A helical lysine stands out on Immunity protein 17 from Chryseobacterium: the starting nanobody packs against it, hydrogen-bonds to it and pairs with its charge.

Target: MGIFEVIFQIIFTTLIGNNIYYLVRKIIGDKRSYKEIINSEKEDGWRYGTGMFVMFAFVIFLVKCTS

Starting binder: QVQLVETGGGLVQPGGSLRLSCTASGFFFIYRILNWVRQAPGKGLEWLSGIFTLDGDTYYADSVKGRFTISRDNAKNTLYLQMNSLQPDDTAVYFCAKTSGNGYDDPGDIGGLDYWGQGTQVTVSS

Here is the predicted structure of the unmutated complex.
């Protein structure tokens, strides 16, 4: 897998996670704006992990609905 | 490692225009708030403009609103500042800068800017 493909996968997965991660942060009382949360470099991994979780959960849902 | 490298500075006559570039590496450019700041001779740092690279939303100091335009190219990891109608009091070293994180990121708050380029000199003189 080329480095461009890895970088694209990370960016795309993180885009999927951004809004869910934002909602979770707001539920637990985080007062930062959307832009501040997305800008936070130390939370890049959490937003990426959220994106992976969402994609994994969606794949499991599709498998169960089509079997 | 974060790197910010400004280019495009130089000497320009009053009323002229100049476009500065800042090439970035070492971070995910598309998810960041990036800024231009200047320092005139014998003066403190003055925040000029910021952009959120994901959606392109822009912010300007009142002193440059209407004359300066911030933009970015996410494909090239490059931040731009188009400066029009330049006057001698625009003479300064111009820096691009970013915040790394959980900063309280009020537009115009330079205290949260963690990474700075080396700066590029802009001189406006006849």
């Amino acid at each position: 897998m080329g480095i461009f493909e890895v970088i694209f996968q990370i960016i795309f997965t993180t885009l999927i996670g951004n809004n869910i991660y934002y909602l979770v942060r707001k539920i637990i009382g985080d007062k930062r704006s959307y832009k501040e949360i997305i800008n936070s470099e130390k939370e890049d991994g959490w937003r990426y992990g959220t994106g992976m979780f969402v994609m994994f959960a969606f794949v499991i849902f599709l498998v169960k609905c089509t079997s | 490692q974060v790197q910010l490298v400004e280019t495009g500075g130089g000497l320009v006559q009053p009323g002229g225009s100049l476009r500065l570039s800042c090439t970035a590496s070492g971070f995910f450019f598309i998810y960041r708030i990036l800024n231009w700041v200047r320092q005139a001779p014998g003066k403190g740092l003055e925040w000029l403009s910021g952009i959120f690279t994901l959606d392109g939303d822009t912010y300007y100091a009142d002193s440059v609103k209407g004359r300066f335009t911030i933009s970015r190219d996410n494909a090239k990891n490059t931040l731009y500042l188009q400066m029009n109608s330049l006057q001698p009091d625009d003479t300064a070293v111009y820096f691009c800068a970013k915040t790394s994180g959980n900063g309280y990121d009020d537009p115009g708050d330079i205290g949260g800017l963690d990474y700075w380029g080396q700066g590029t000199q802009v001189t406006v003189s006849s």

Structures and outcomes alike come from computation, with nothing measured in an assay. Numbering is sequential along each chain and follows no antibody scheme.

## Step 1

Problem: Binder Thr99, in CDR3, grazes target Asn39. Is T99R expected to increase affinity?

Solution: No; a large decrease is expected. No reliable complex emerges, perhaps because arginine is too bulky here.

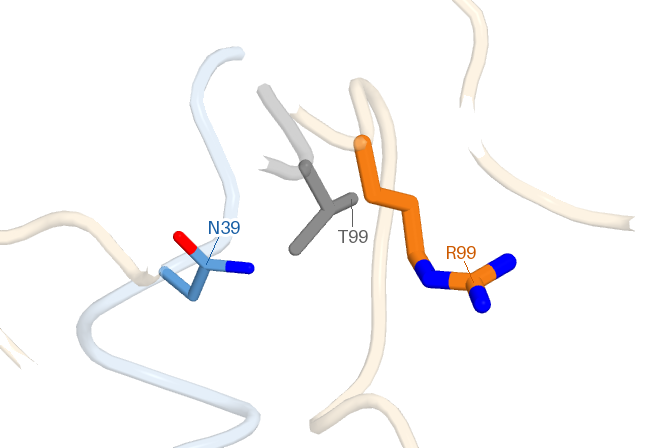
T99R near target Asn39, with the old side chain gray, the new one orange and the target blue. Here and below, any dashes link polar atoms that lie close in one sampled model; only those that persist from model to model count as bonds in the text.

## Step 2

Problem: Binder Tyr31 (CDR1) rests on target Ile11, Thr14, Leu15 and Ile38, hydrogen-bonding to the Ile11 and Leu15 backbones. Binder Asn102 (CDR3) skims target Lys42. Would Y31F+N102D likely compromise the binder's hold?

Solution: Unlikely; it is predicted to tighten, making this the running best. Phe31 keeps target Thr14, Leu15 and Ile38, while Asp102 forms a salt bridge with target Arg32, despite nearby Glu43. Either the nonpolar ring or the added charge could be responsible.

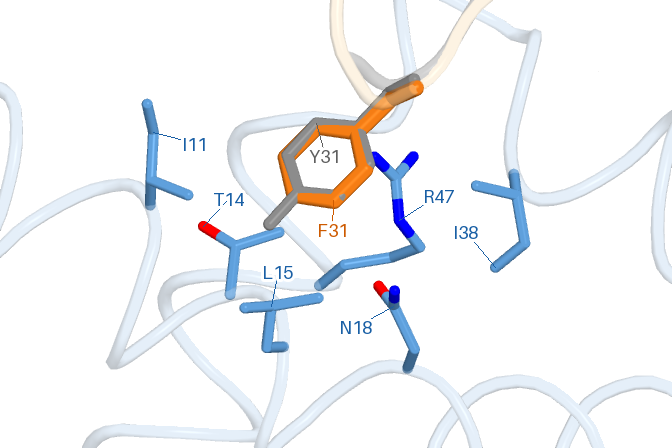
Y31F among target Ile11, Thr14, Leu15 and Ile38.

## Step 3

Problem: Binder Leu54 (CDR2) brushes target Leu15, Asn18, Tyr34 and Ile38, and binder Asp105 (CDR3) brushes target Glu36. May I ask whether L54Y+D105Y is bad news for binding?

Solution: The prediction is neither good nor bad, so neither mutation stays. Tyr54 meets target Leu15 and Tyr34, Tyr105 engages target Glu36, and binder Tyr104 reaches target Arg32. Losing binder Asp102's salt bridge may offset these gains.

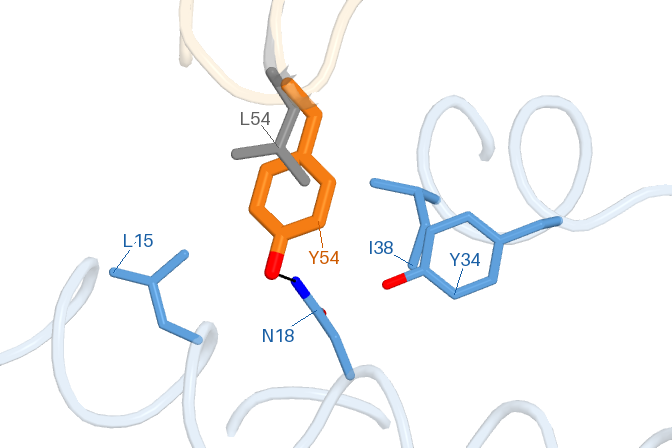
L54Y near target Leu15, Asn18, Tyr34 and Ile38.

## Step 4

Problem: Binder Ile30 (CDR1) just reaches target Ile11. Is it true that I30T would leave binding unaffected?

Solution: No, predicted binding drops. Thr30 makes no lasting contact, and binder Ile33 leaves target Lys35. A smaller, polar residue probably suits this greasy edge less well.

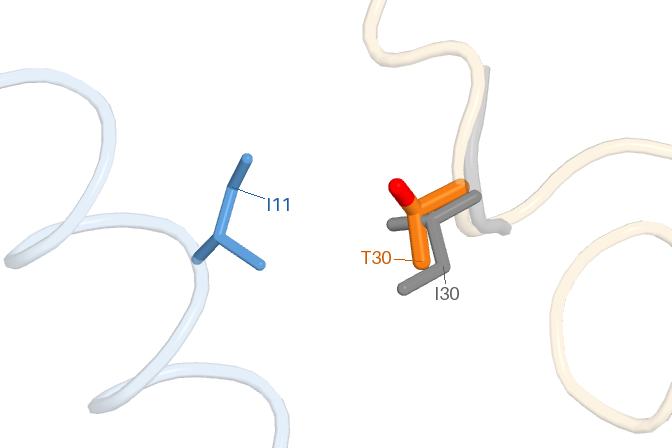
I30T beside target Ile11.

## Step 5

Problem: Binder Phe27 (CDR1) grazes target Glu41. Identify the impact of F27E on binding strength.

Solution: Computed strength decreases sharply, with no dependable binding mode. The acid may repel Glu41, or the ring may support CDR1's shape.

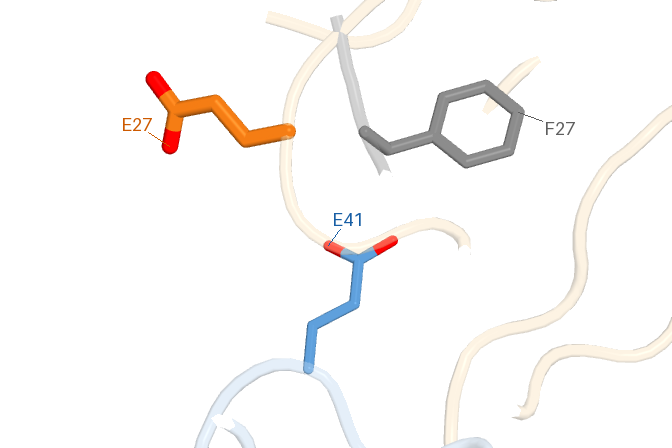
F27E overlaid on the earlier pose, near target Glu41.

## Step 6

Problem: Binder Asp105 lightly touches target Glu36. Is D105N expected to increase affinity?

Solution: No; essentially no change is expected, and Asp105 stays. Asn105 is equally peripheral, and binder Asp102 loses its bridge to target Arg32. Removing the charge seems insufficient.

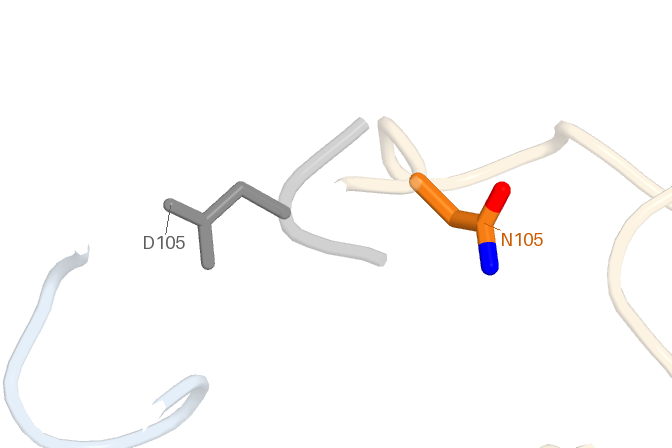
D105N, with the old binder laid onto the new pose.

## Step 7

Problem: Binder Arg32 (CDR1) pairs with target Glu41 and Asp44, near Arg47, and hydrogen-bonds to the Ile38 backbone. Binder Phe27 skims Glu41. Would F27K+R32F likely compromise the hold?

Solution: Yes, the modelled hold suffers severely, and the binder cannot be placed reliably. Phenylalanine cannot form arginine's salt bridges, though either mutation could be responsible.

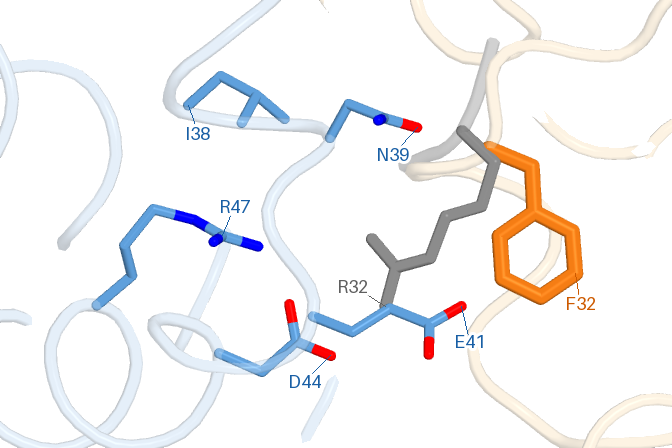
R32F overlaid on the earlier pose, near target Ile38, Glu41 and Asp44.

## Step 8

Problem: Binder Phe52 (CDR2) lies against target Tyr34, Lys35 and Ile38. May I ask whether F52A is bad news for binding?

Solution: Yes, the prediction is very bad news. No convincing complex forms, probably because a methyl group cannot cover this helical surface.

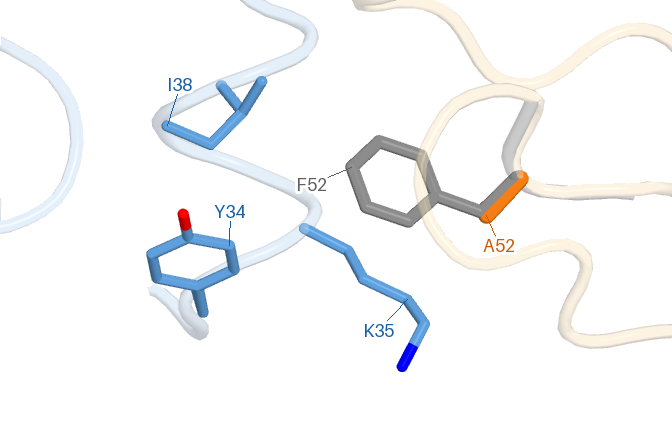
F52A overlaid on the earlier pose, near target Tyr34, Lys35 and Ile38.

## Step 9

Problem: Binder Lys98 (CDR3) forms a salt bridge with target Glu41. Is it true that K98R would leave binding unaffected?

Solution: No, predicted binding rises, and Arg98 joins the running best. The bridge persists and binder Ser100 gains a backbone hydrogen bond to target Asn39, although binder Asp102 releases target Arg32. Arginine's broader charged group may seat the loop better.

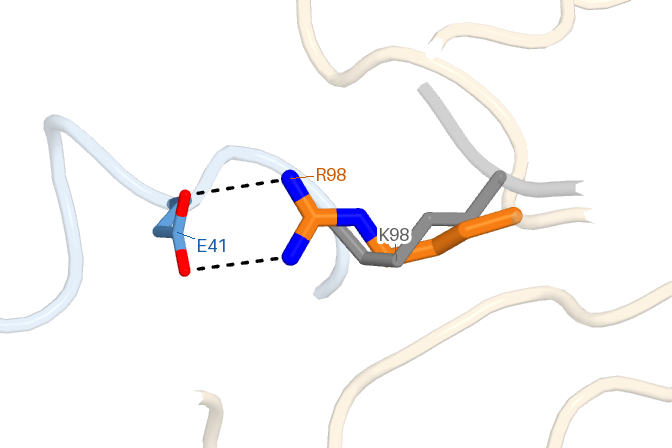
K98R beside target Glu41.

## Step 10

Problem: Binder Phe31 covers target Thr14, Leu15 and Ile38. Identify the impact of F31I on binding strength.

Solution: Computed strength decreases greatly, leaving the pose uncertain. Hydrophobicity alone seems inadequate, as branched isoleucine lacks the ring's reach and flat face.

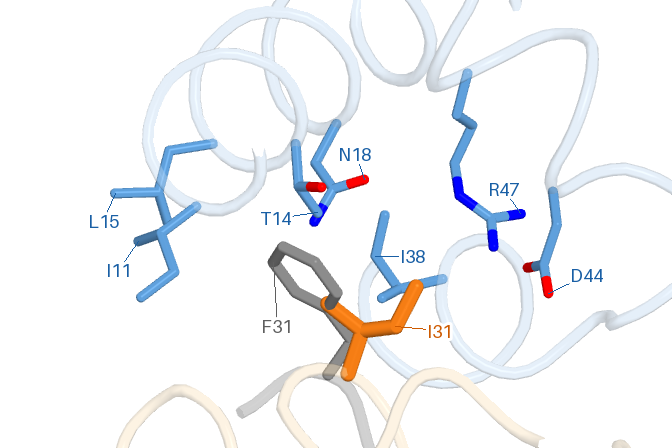
F31I among target Thr14, Leu15 and Ile38.

## Step 11

Problem: Binder Phe52 contacts target Tyr34, Lys35 and Ile38. Is F52Y expected to increase affinity?

Solution: No; a steep decrease is expected, with no trustworthy pose. The added hydroxyl may lack room or a hydrogen-bond partner.

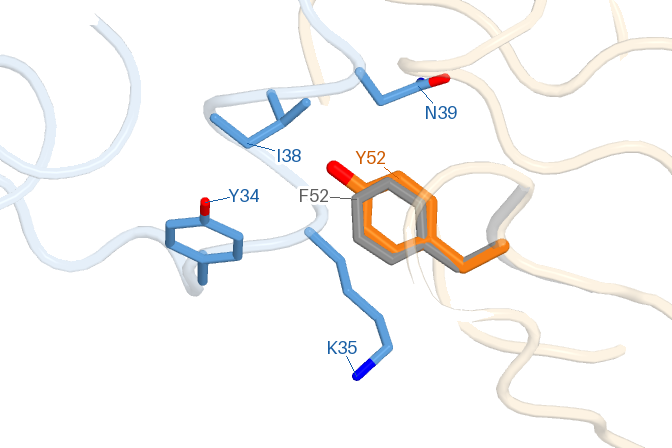
F52Y overlaid on the earlier pose, near target Tyr34, Lys35 and Ile38.

## Step 12

Problem: Binder Arg32 bridges target Glu41 and Asp44, while binder Asp55 (CDR2) grazes target Lys35. Would R32K+D55P likely compromise the hold?

Solution: Yes, a far weaker hold is predicted, without a settled binding mode. Lysine may fail to span both acids, or proline may distort CDR2; the pair does not separate these explanations.

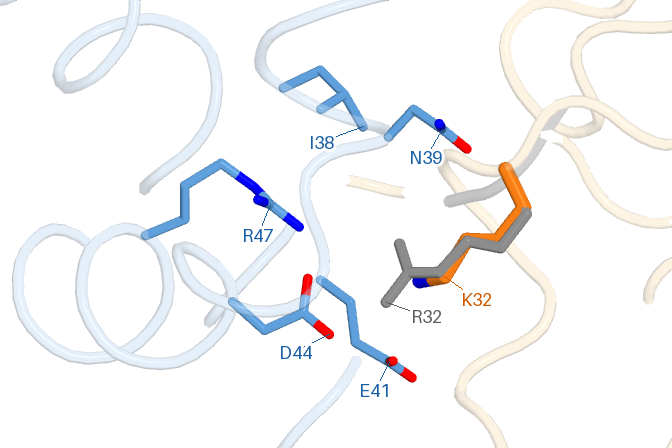
R32K overlaid on the earlier pose, near target Ile38, Glu41 and Asp44.

## Step 13

Problem: Binder Ile33 (CDR1) leans on target Asn39 and makes a backbone hydrogen bond to it. May I ask whether I33L is bad news for binding?

Solution: Yes, very bad news in the prediction. Leu33 hardly reaches Asn39, which binder Tyr104 now touches. Binder Phe52 and Tyr59 lose their packing against target Tyr34 and Lys35, respectively. Moving the side chain's branch apparently unsettles the neighbouring contacts.

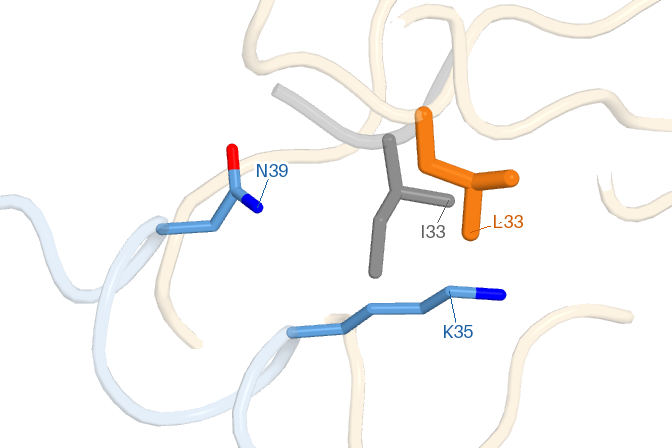
I33L near target Lys35 and Asn39.

## Step 14

Problem: Binder Asp105 still only skims target Glu36. Is it true that D105Y alone would leave binding unaffected?

Solution: No, modelled binding rises, giving a new running best. Tyr105 lies against Glu36 and makes a backbone hydrogen bond to it, while binder Tyr104 meets target Arg32. The added packing probably helps. In step 3, L54Y or the absence of Arg98 may have masked the benefit.

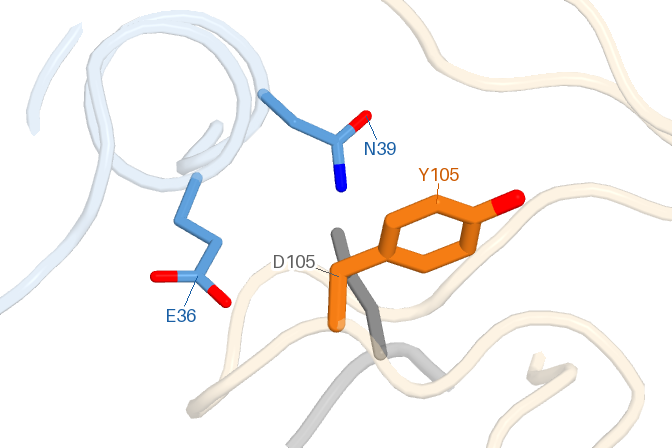
D105Y near target Glu36 and Asn39.

## Step 15

Problem: Binder Phe31 sits on target Thr14, Leu15 and Ile38, and binder Gly101 (CDR3) brushes target Asn39 and Ser40. Identify the impact of F31Y+G101N on binding strength.

Solution: Predicted strength decreases sharply. Tyr31 regains its hydrogen bonds to the target backbone and Asn101 contacts target Ser40 and Glu41, but binder Asp102 loses a salt bridge with target Lys42. Burying the hydroxyl may be costly, or the loop may need glycine's flexibility.

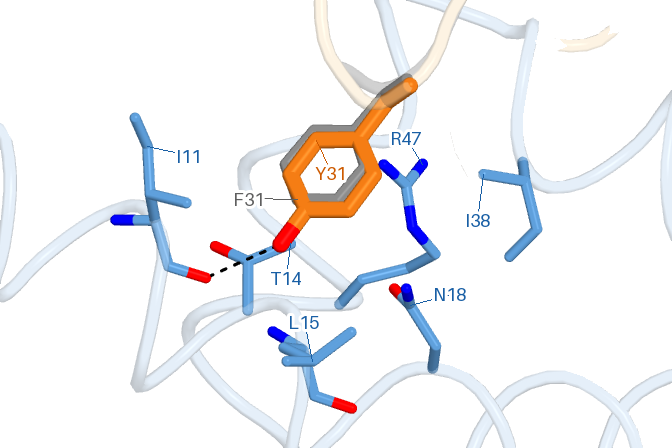
F31Y among target Ile11, Thr14, Leu15 and Ile38.

## Step 16

Problem: Binder Phe31 spans target Thr14, Leu15 and Ile38. Is F31A expected to increase affinity?

Solution: No; a large decrease is expected. Ala31 only grazes target Ile38, Asn39 and Arg47. Binder Phe28 leaves target Ile10 and Ile11, and binder Asp102 leaves target Lys42, suggesting that the ring anchors more than its own patch.

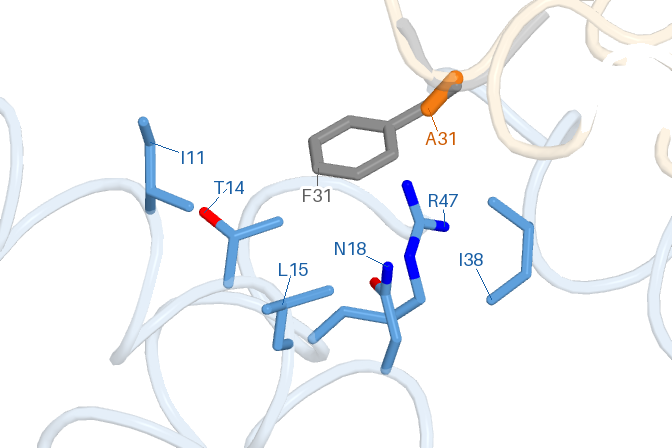
F31A among target Thr14, Leu15, Ile38 and Arg47.

## Step 17

Problem: Binder Phe52 still rests on target Tyr34, Lys35 and Ile38. With binder Tyr105 present, would F52Y likely compromise the hold?

Solution: Yes, the computed hold weakens greatly. Tyr52 keeps Lys35 and Ile38 but loses Tyr34, while binder Leu54 meets target Leu15. The hydroxyl plausibly displaces the ring.

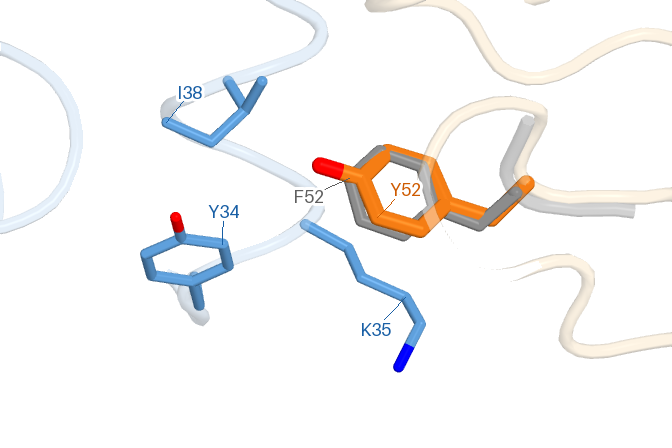
F52Y near target Tyr34, Lys35 and Ile38.

## What the target wants

The overall best carries Y31F+K98R+N102D+D105Y and is predicted to bind far better than the start, with a confidently modelled interface.

Final binder: QVQLVETGGGLVQPGGSLRLSCTASGFFFIFRILNWVRQAPGKGLEWLSGIFTLDGDTYYADSVKGRFTISRDNAKNTLYLQMNSLQPDDTAVYFCARTSGDGYYDPGDIGGLDYWGQGTQVTVSS

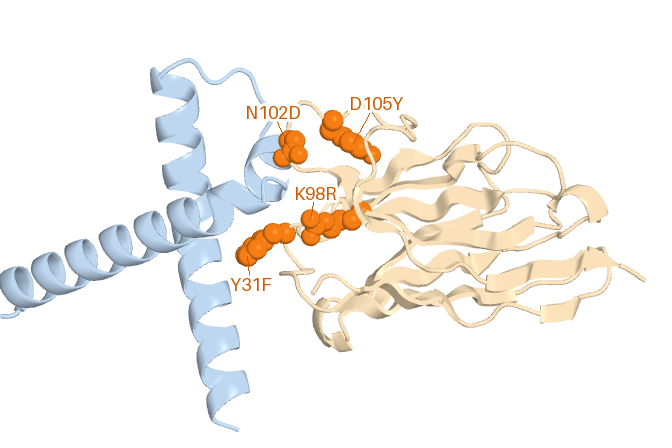
The final complex, target pale blue and binder pale orange, with mutated side chains as orange spheres.

The predictions favor phenylalanine at binder positions 31 and 52, both against target Ile38, and isoleucine at 33 against target Asn39. They also favor keeping binder Phe27 and Ile30, despite their light contacts.

Around this core, the favored design matches charges: binder Arg32 with target Asp44, binder Arg98 with target Glu41, and binder Asp57 and Asp102 with target Lys35 and Lys42. Of these, only position 98 is tested alone. Tyrosine at binder position 105 adds packing against target Glu36.

The predictions argue against removing the binder's rings at 27, 31 or 52, or placing arginine at 99. Even conservative mutations such as F52Y and I33L fare badly, so shape appears to matter as much as chemical class.